User: This site on a predicted transcriptional regulator from Actinomycetes mixes exposed nonpolar side chains with acidic groups and loop backbone. How can a minibinder cover the greasy surface while satisfying the polar atoms?

Target: MTDLGDRIAATLRRERERRDLSVSELARRAGVAKATVSQLESGGGNPSVETLWALATALEIPFAILVDEGVPSPTLIRAGEASTAVPSSASDYLAVLLSASPPHARRDIYLLSAEPGKPRLSDPHPRGTVEHLVMVTGRGRVGPADDPYELSPGDYLSYPGDAPHVFEALTPGMSAVCVVESR

Starting binder: SDSTFKDLTKKQFKMIFNNFAEYYGFPKPSDKTIDDAFDKYKKLVKENPDDDMAEVVKKMYRTMRLYAFQ

Computed backbone of the complex, before any changes:
Amino acid sequence: MTDLGDRIAATLRRERERRDLSVSELARRAGVAKATVSQLESGGGNPSVETLWALATALEIPFAILVDEGVPSPTLIRAGEASTAVPSSASDYLAVLLSASPPHARRDIYLLSAEPGKPRLSDPHPRGTVEHLVMVTGRGRVGPADDPYELSPGDYLSYPGDAPHVFEALTPGMSAVCVVESR
Amino acid sequence: SDSTFKDLTKKQFKMIFNNFAEYYGFPKPSDKTIDDAFDKYKKLVKENPDDDMAEVVKKMYRTMRLYAFQ
């Protein structure tokens, strides 16, 4: 609770002062009460999404800068905790987001798992995306759709994520760690 | 009167998702991707009523990343 408030306060003060704006002038530009800005910069208040959006717009900064996490505290996810998993309807494929990129980094980390059957053929990800994959258990065929590689536990492969690519289990219980790097 | 991150409208979620995608260099998400992510996010909020606002925002962005990956 106070962690988000402190983050908003620090960012608002920093970005306002960089632009030589008074609290009153920022409030005027954002169309919000001066008291609202003052409360937020002291780490207080319970700002609405509308208020935060208006402030980010007035400062000409991305909304994510105000509200997405900075330096994360330690995070532990036990094996089998699949609360953020999104299965593929076309195959026995599961992606679990292990670590979401903070605002100033451009990488997400997934645990991928699959069972033998139909390969998962991925459509290209955003331009400039590179995937880094380390095989954890089992064997799989991974990489560019036209030239995939067979991987065993411990193997590492990187490939363009912005071109068609495949992820296919060759044994039961296949899993891999995938780092999706964006530009 | 004003929305919190616990009761986002679909319009607000779409605006935030588009901002997220632009900032992190993803293509603009399709309406279907946004709808699916919004439904998942609403379910997560409903299932975790004791989350503070920091945890709600964390779940929002993790959901957006998961759906943008697909």

Advisor: We can compare each trial with the reference, the best design so far. All structures and binding effects here are computed rather than measured, and may be mistaken.

User: What does L8Y+M15V do in the binder?

Advisor: It is predicted to destabilize the complex. Loop residue L8 lay against target V49, and M15, in helix 1, against target W53. The variant cannot be placed reliably, so its contacts are unknown.

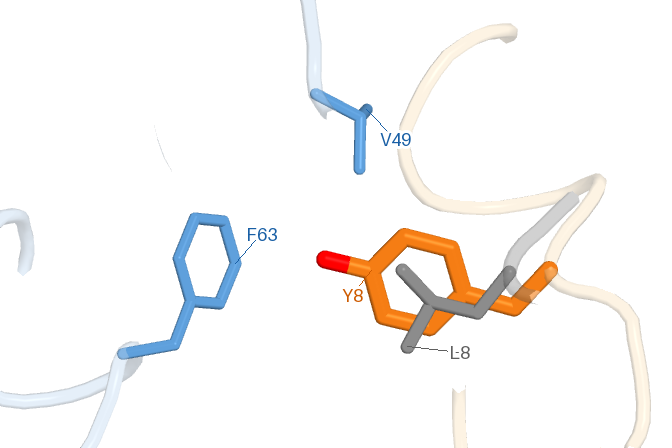
L8Y near target V49 and F63, with the old side chain gray, the new one orange and target residues blue. Throughout, dashed lines are the polar contacts of just the one model drawn; some don't hold up in repeat predictions, and the text doesn't count them.

User: And S3I+I16N?

Advisor: Binding is less likely, by the model. Loop residue S3 hydrogen-bonded to target V49 and E50, while I16 covered target W53 and F63. Losing a hydroxyl or a nonpolar contact could hurt, but no dependable structure emerges.

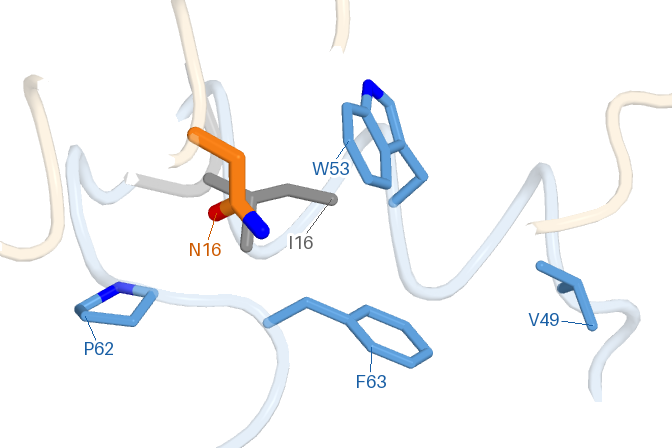
I16N near target W53 and F63.

User: What about Y23F+F26V?

Advisor: Predicted stability is about unchanged, so the reference stays. In helix 1, F23 still touches target P62 and P103 without tyrosine's hydrogen bonds, and loop residue V26 still reaches target P126. The hydroxyl seems dispensable here.

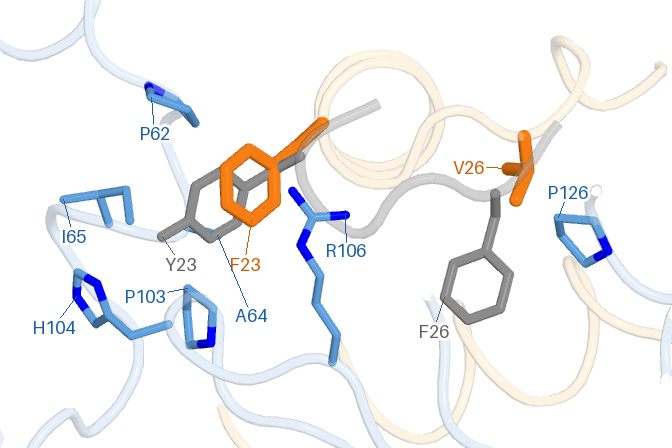
Y23F+F26V near target P62, P103 and P126.

User: How does F5I+Y23W fare?

Advisor: The model expects a less stable complex, with an uncertain arrangement. Loop residue F5 sat among target V49, L52, F63 and V67. Branched isoleucine may fit poorly there, or tryptophan may crowd the target prolines beside binder position 23.

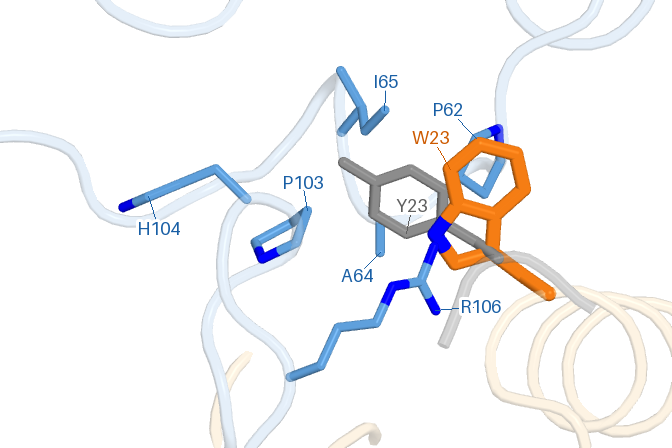
Y23W near target P62, I65 and P103.

User: And F5Y+I16T?

Advisor: This pair is less likely to bind, by the model. Both substitutions add hydroxyls where the binder met target F63, and burying these may be costly, though there is no trustworthy pose to check.

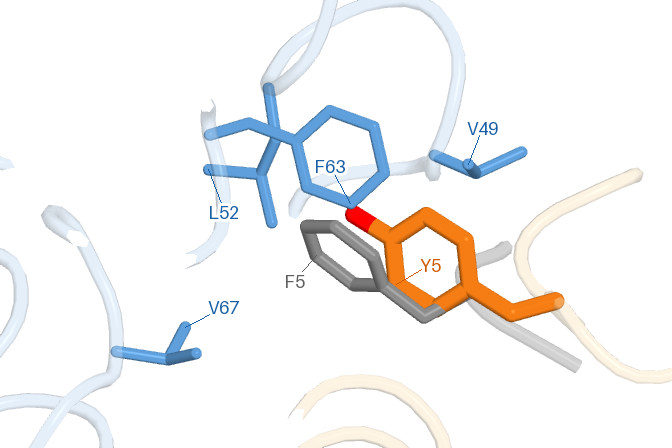
F5Y near target L52, F63 and V67.

User: What happens with D2N+M53E?

Advisor: It is predicted to stabilize the complex and becomes the reference. Loop residue N2 drops a negative charge near target E50, and both its backbone and binder T4 hydrogen-bond to target N46. In helix 3, E53 only grazes target L4, where methionine packed. Reduced repulsion is plausible, but neither substitution is isolated.

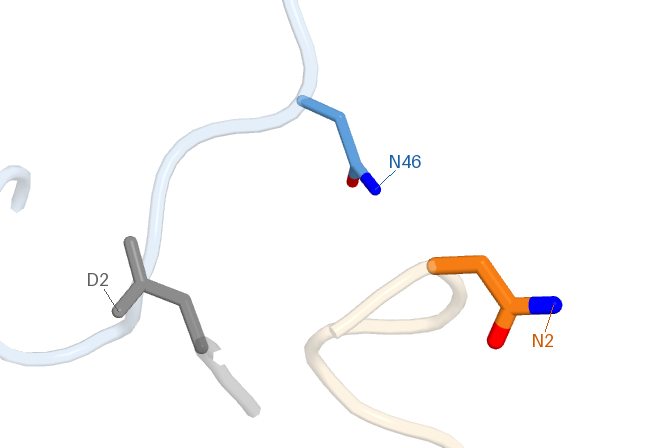
D2N near target N46, with the old binder laid onto the new pose.

User: What about F26M?

Advisor: Binding becomes more likely, by the model, and M26 is carried forward. It gives up phenylalanine's contact with target P126, while binder F20 settles onto target F63 and A64. The benefit may come indirectly, from helix 1 reseating.

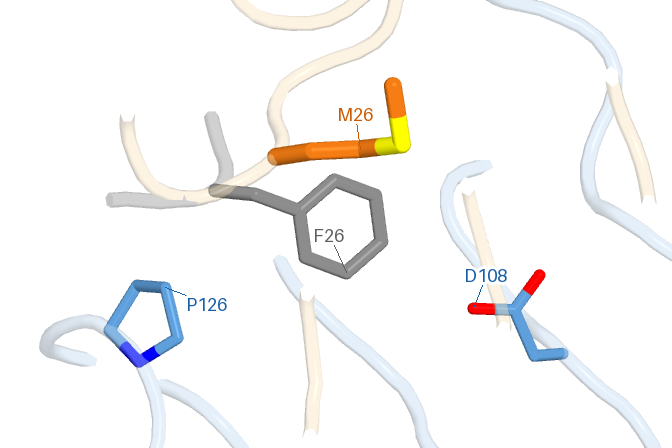
F26M near target D108 and P126.

User: And Y61L+F69Q?

Advisor: These helix 3 substitutions are predicted to destabilize the complex greatly. L61 loses tyrosine's packing against target A100 and its hydrogen bond to target S101's backbone. Q69 trades target P126 for hydrogen bonds to D108 and Y110, apparently too little compensation for the two rings.

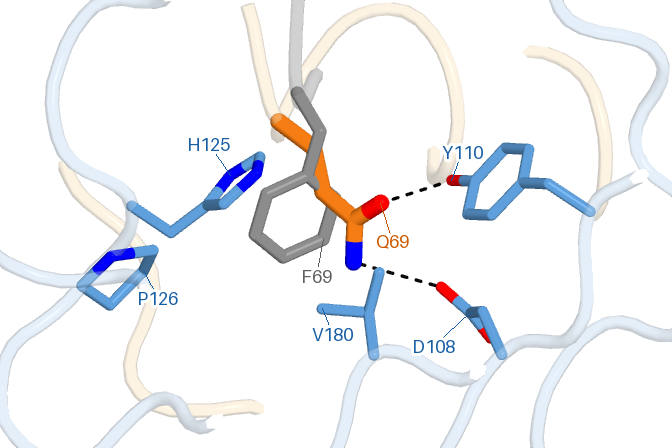
F69Q near target D108, Y110 and P126.

User: What does F20Y do?

Advisor: Predicted binding hardly changes, and F20 stays. Tyrosine only brushes target A64, where phenylalanine covered F63, A64 and V67. New contacts from binder K58 and Y61 may offset that.

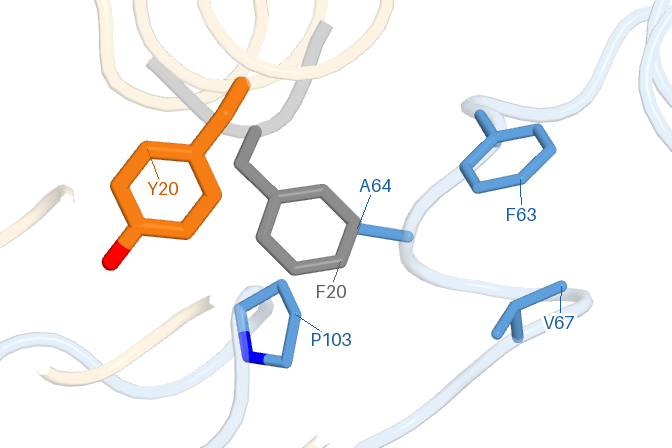
F20Y near target F63, A64 and V67.

User: And Q12M?

Advisor: Destabilization is predicted. In helix 1, methionine touches target V49, E50 and W53 but cannot replace glutamine's hydrogen bond to E50. That carboxylate seems to prefer a polar partner.

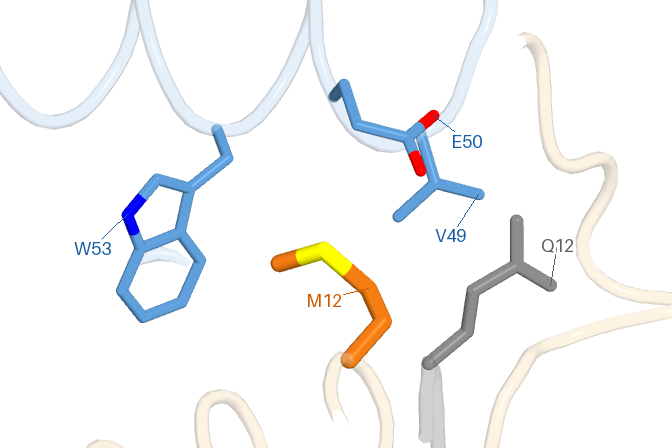
Q12M near target V49, E50 and W53.

User: How about Y24M?

Advisor: The variant is less likely to bind, by the model. Y24, in helix 1, hydrogen-bonded to target D68 and rested against P103. Methionine merely skims target R106, suggesting that it replaces neither ring nor hydroxyl.

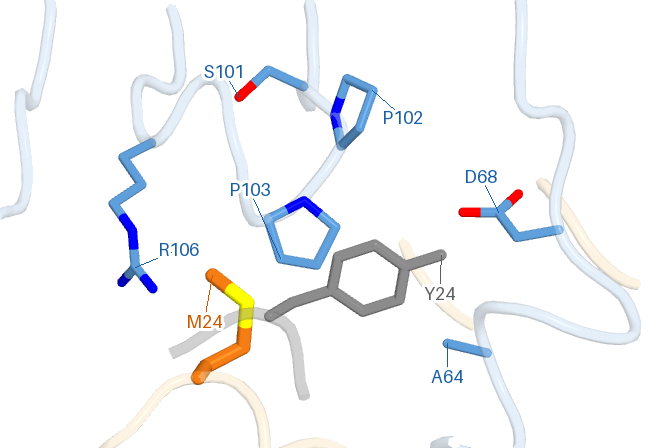
Y24M near target D68, P103 and R106.

User: What comes of L44V+R62M?

Advisor: The pair is predicted to stabilize the complex and becomes the reference. In helix 3, M62 lies against target L97 and L98, whose backbone arginine had hydrogen-bonded; a flexible nonpolar chain may suit those leucines. In helix 2, V44 largely withdraws from target S83. This trial alone cannot divide the credit.

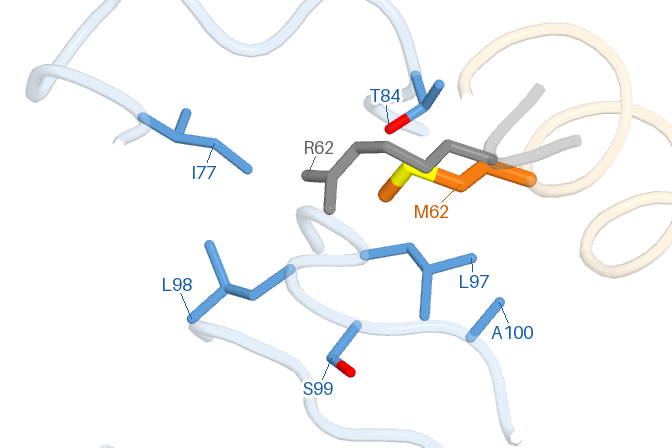
R62M near target L97 and L98.

User: And Y23T+F69R?

Advisor: Binding is far less likely, by the model. Y23 spanned target P62, A64, I65, D68 and P103, whereas threonine reaches only P62, and binder F20 loses its packing too. R69 leaves target P126 for a salt bridge with D108, which apparently cannot compensate.

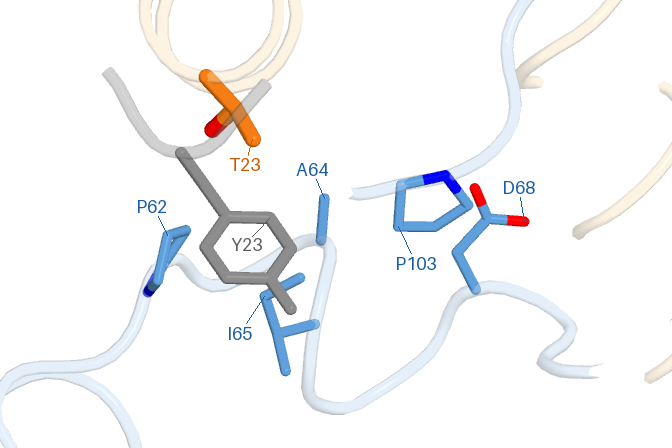
Y23T near target P62, D68 and P103.

User: What about V44L?

Advisor: This reversal is predicted to destabilize the complex strongly, which supports valine here. Leucine makes no lasting target contact, and binder Y24 loses its hydrogen bond to target D68. Since valine scarcely touched target S83, local contacts don't explain so large an effect.

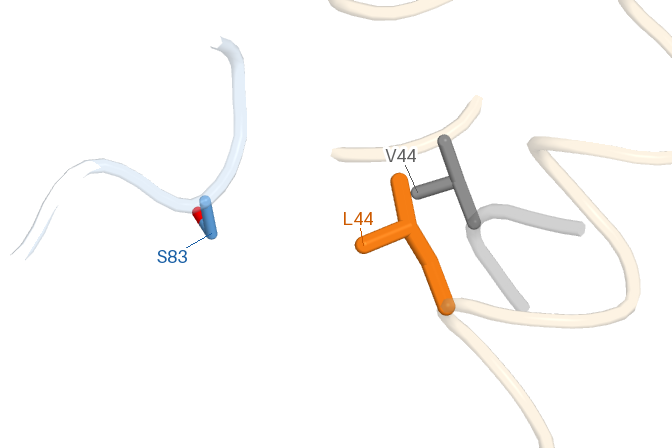
V44L near target S83.

User: And N48Q?

Advisor: Modelled stability is much the same, so N48 stays. This loop position seems peripheral: asparagine grazed target S83, and glutamine finds no regular partner.

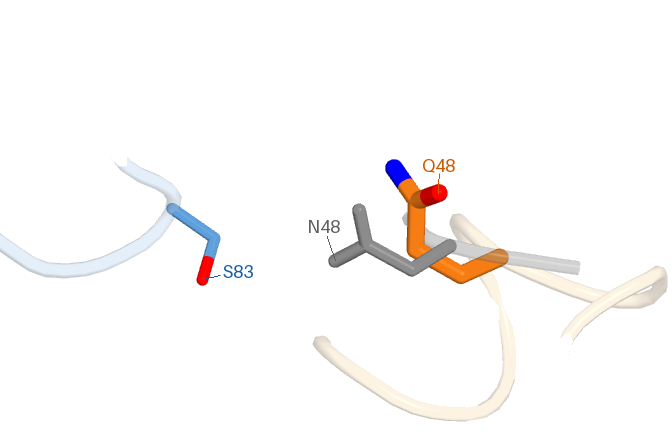
N48Q near target S83.

User: How does M15G+F20Y do?

Advisor: It is predicted to destabilize the complex. Glycine gives up most contact with target W53 and may loosen helix 1, while Y20 retains only target A64. F20Y alone was neutral, which points toward M15G, although that was on an earlier reference.

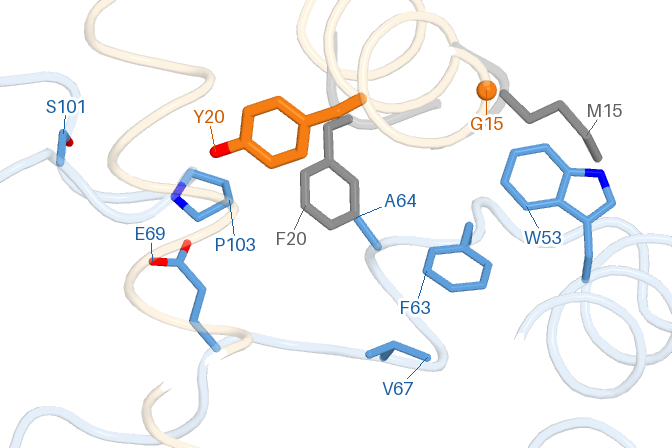
M15G+F20Y near target W53, F63 and A64.

User: What about A54G+K59L?

Advisor: Binding is about as likely as before, by the model, and the reference stands. In helix 3, G54 loses most contact with target L4, while L59 meets target T84 more fully than lysine did. The effects may cancel, or both be small.

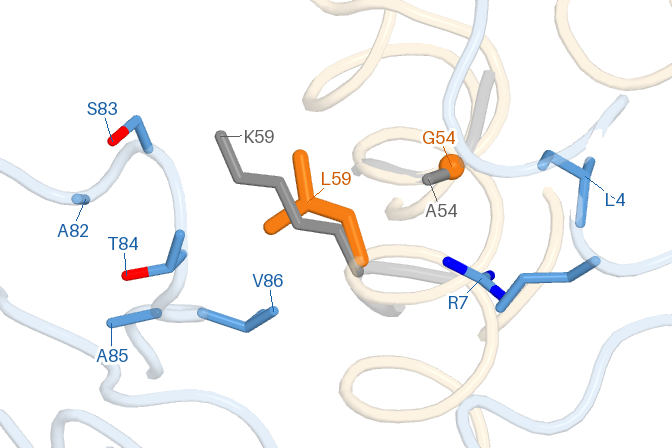
A54G+K59L near target L4, R7 and T84.

User: And F5W+F20Y?

Advisor: A large destabilization is predicted. W5 keeps phenylalanine's partners and adds target V49, but Y20 disengages, and binder Y23 and Y24 lose their hydrogen bonds to target D68. The bigger ring may displace helix 1, though F5W is not tested alone.

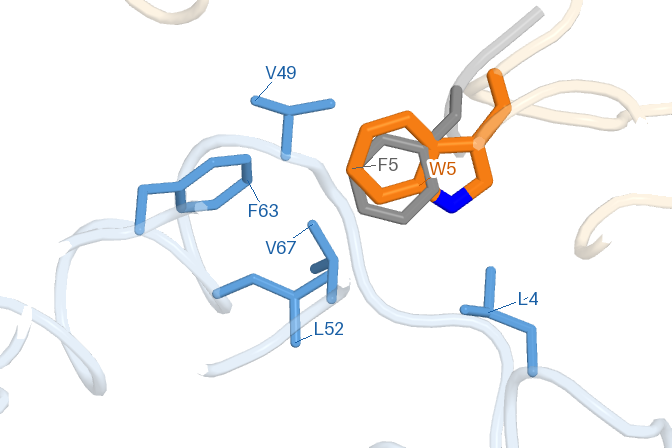
F5W near target V49, L52, F63 and V67.

User: Which design is best overall?

Advisor: The one carrying D2N+F26M+L44V+M53E+R62M. By the model it is far more likely to bind than the start, and its interface is predicted with confidence.

Final binder: SNSTFKDLTKKQFKMIFNNFAEYYGMPKPSDKTIDDAFDKYKKVVKENPDDDEAEVVKKMYMTMRLYAFQ

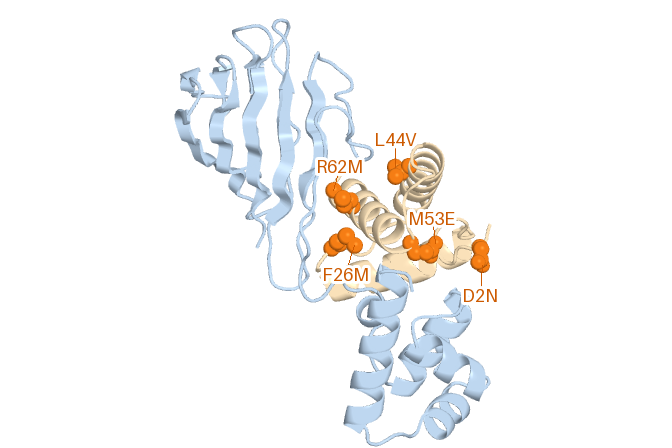
The final complex, with the target pale blue, the binder pale orange and side chains that differ from the start as orange spheres.

User: So what does this target want from a binder?

Advisor: The predictions favor nonpolar cover for target V49, L52, W53, F63 and V67, supplied by binder F5, M15, I16 and F20. Around it, they favor hydrogen-bond donors, binder Q12 and Y24, facing target E50 and D68, and a tyrosine or phenylalanine ring at binder position 23. Along helix 3, Y61, M62 and F69 cover target A100, L97 and P126 respectively, while binder R65 pairs with target D108. At the binder's margins, they favor M26, V44 and possibly an uncharged position 2.

They argue against shrinking the nonpolar anchors, putting polar side chains at binder position 16, or trading aromatic packing for new polar bonds, although these warnings come from paired substitutions.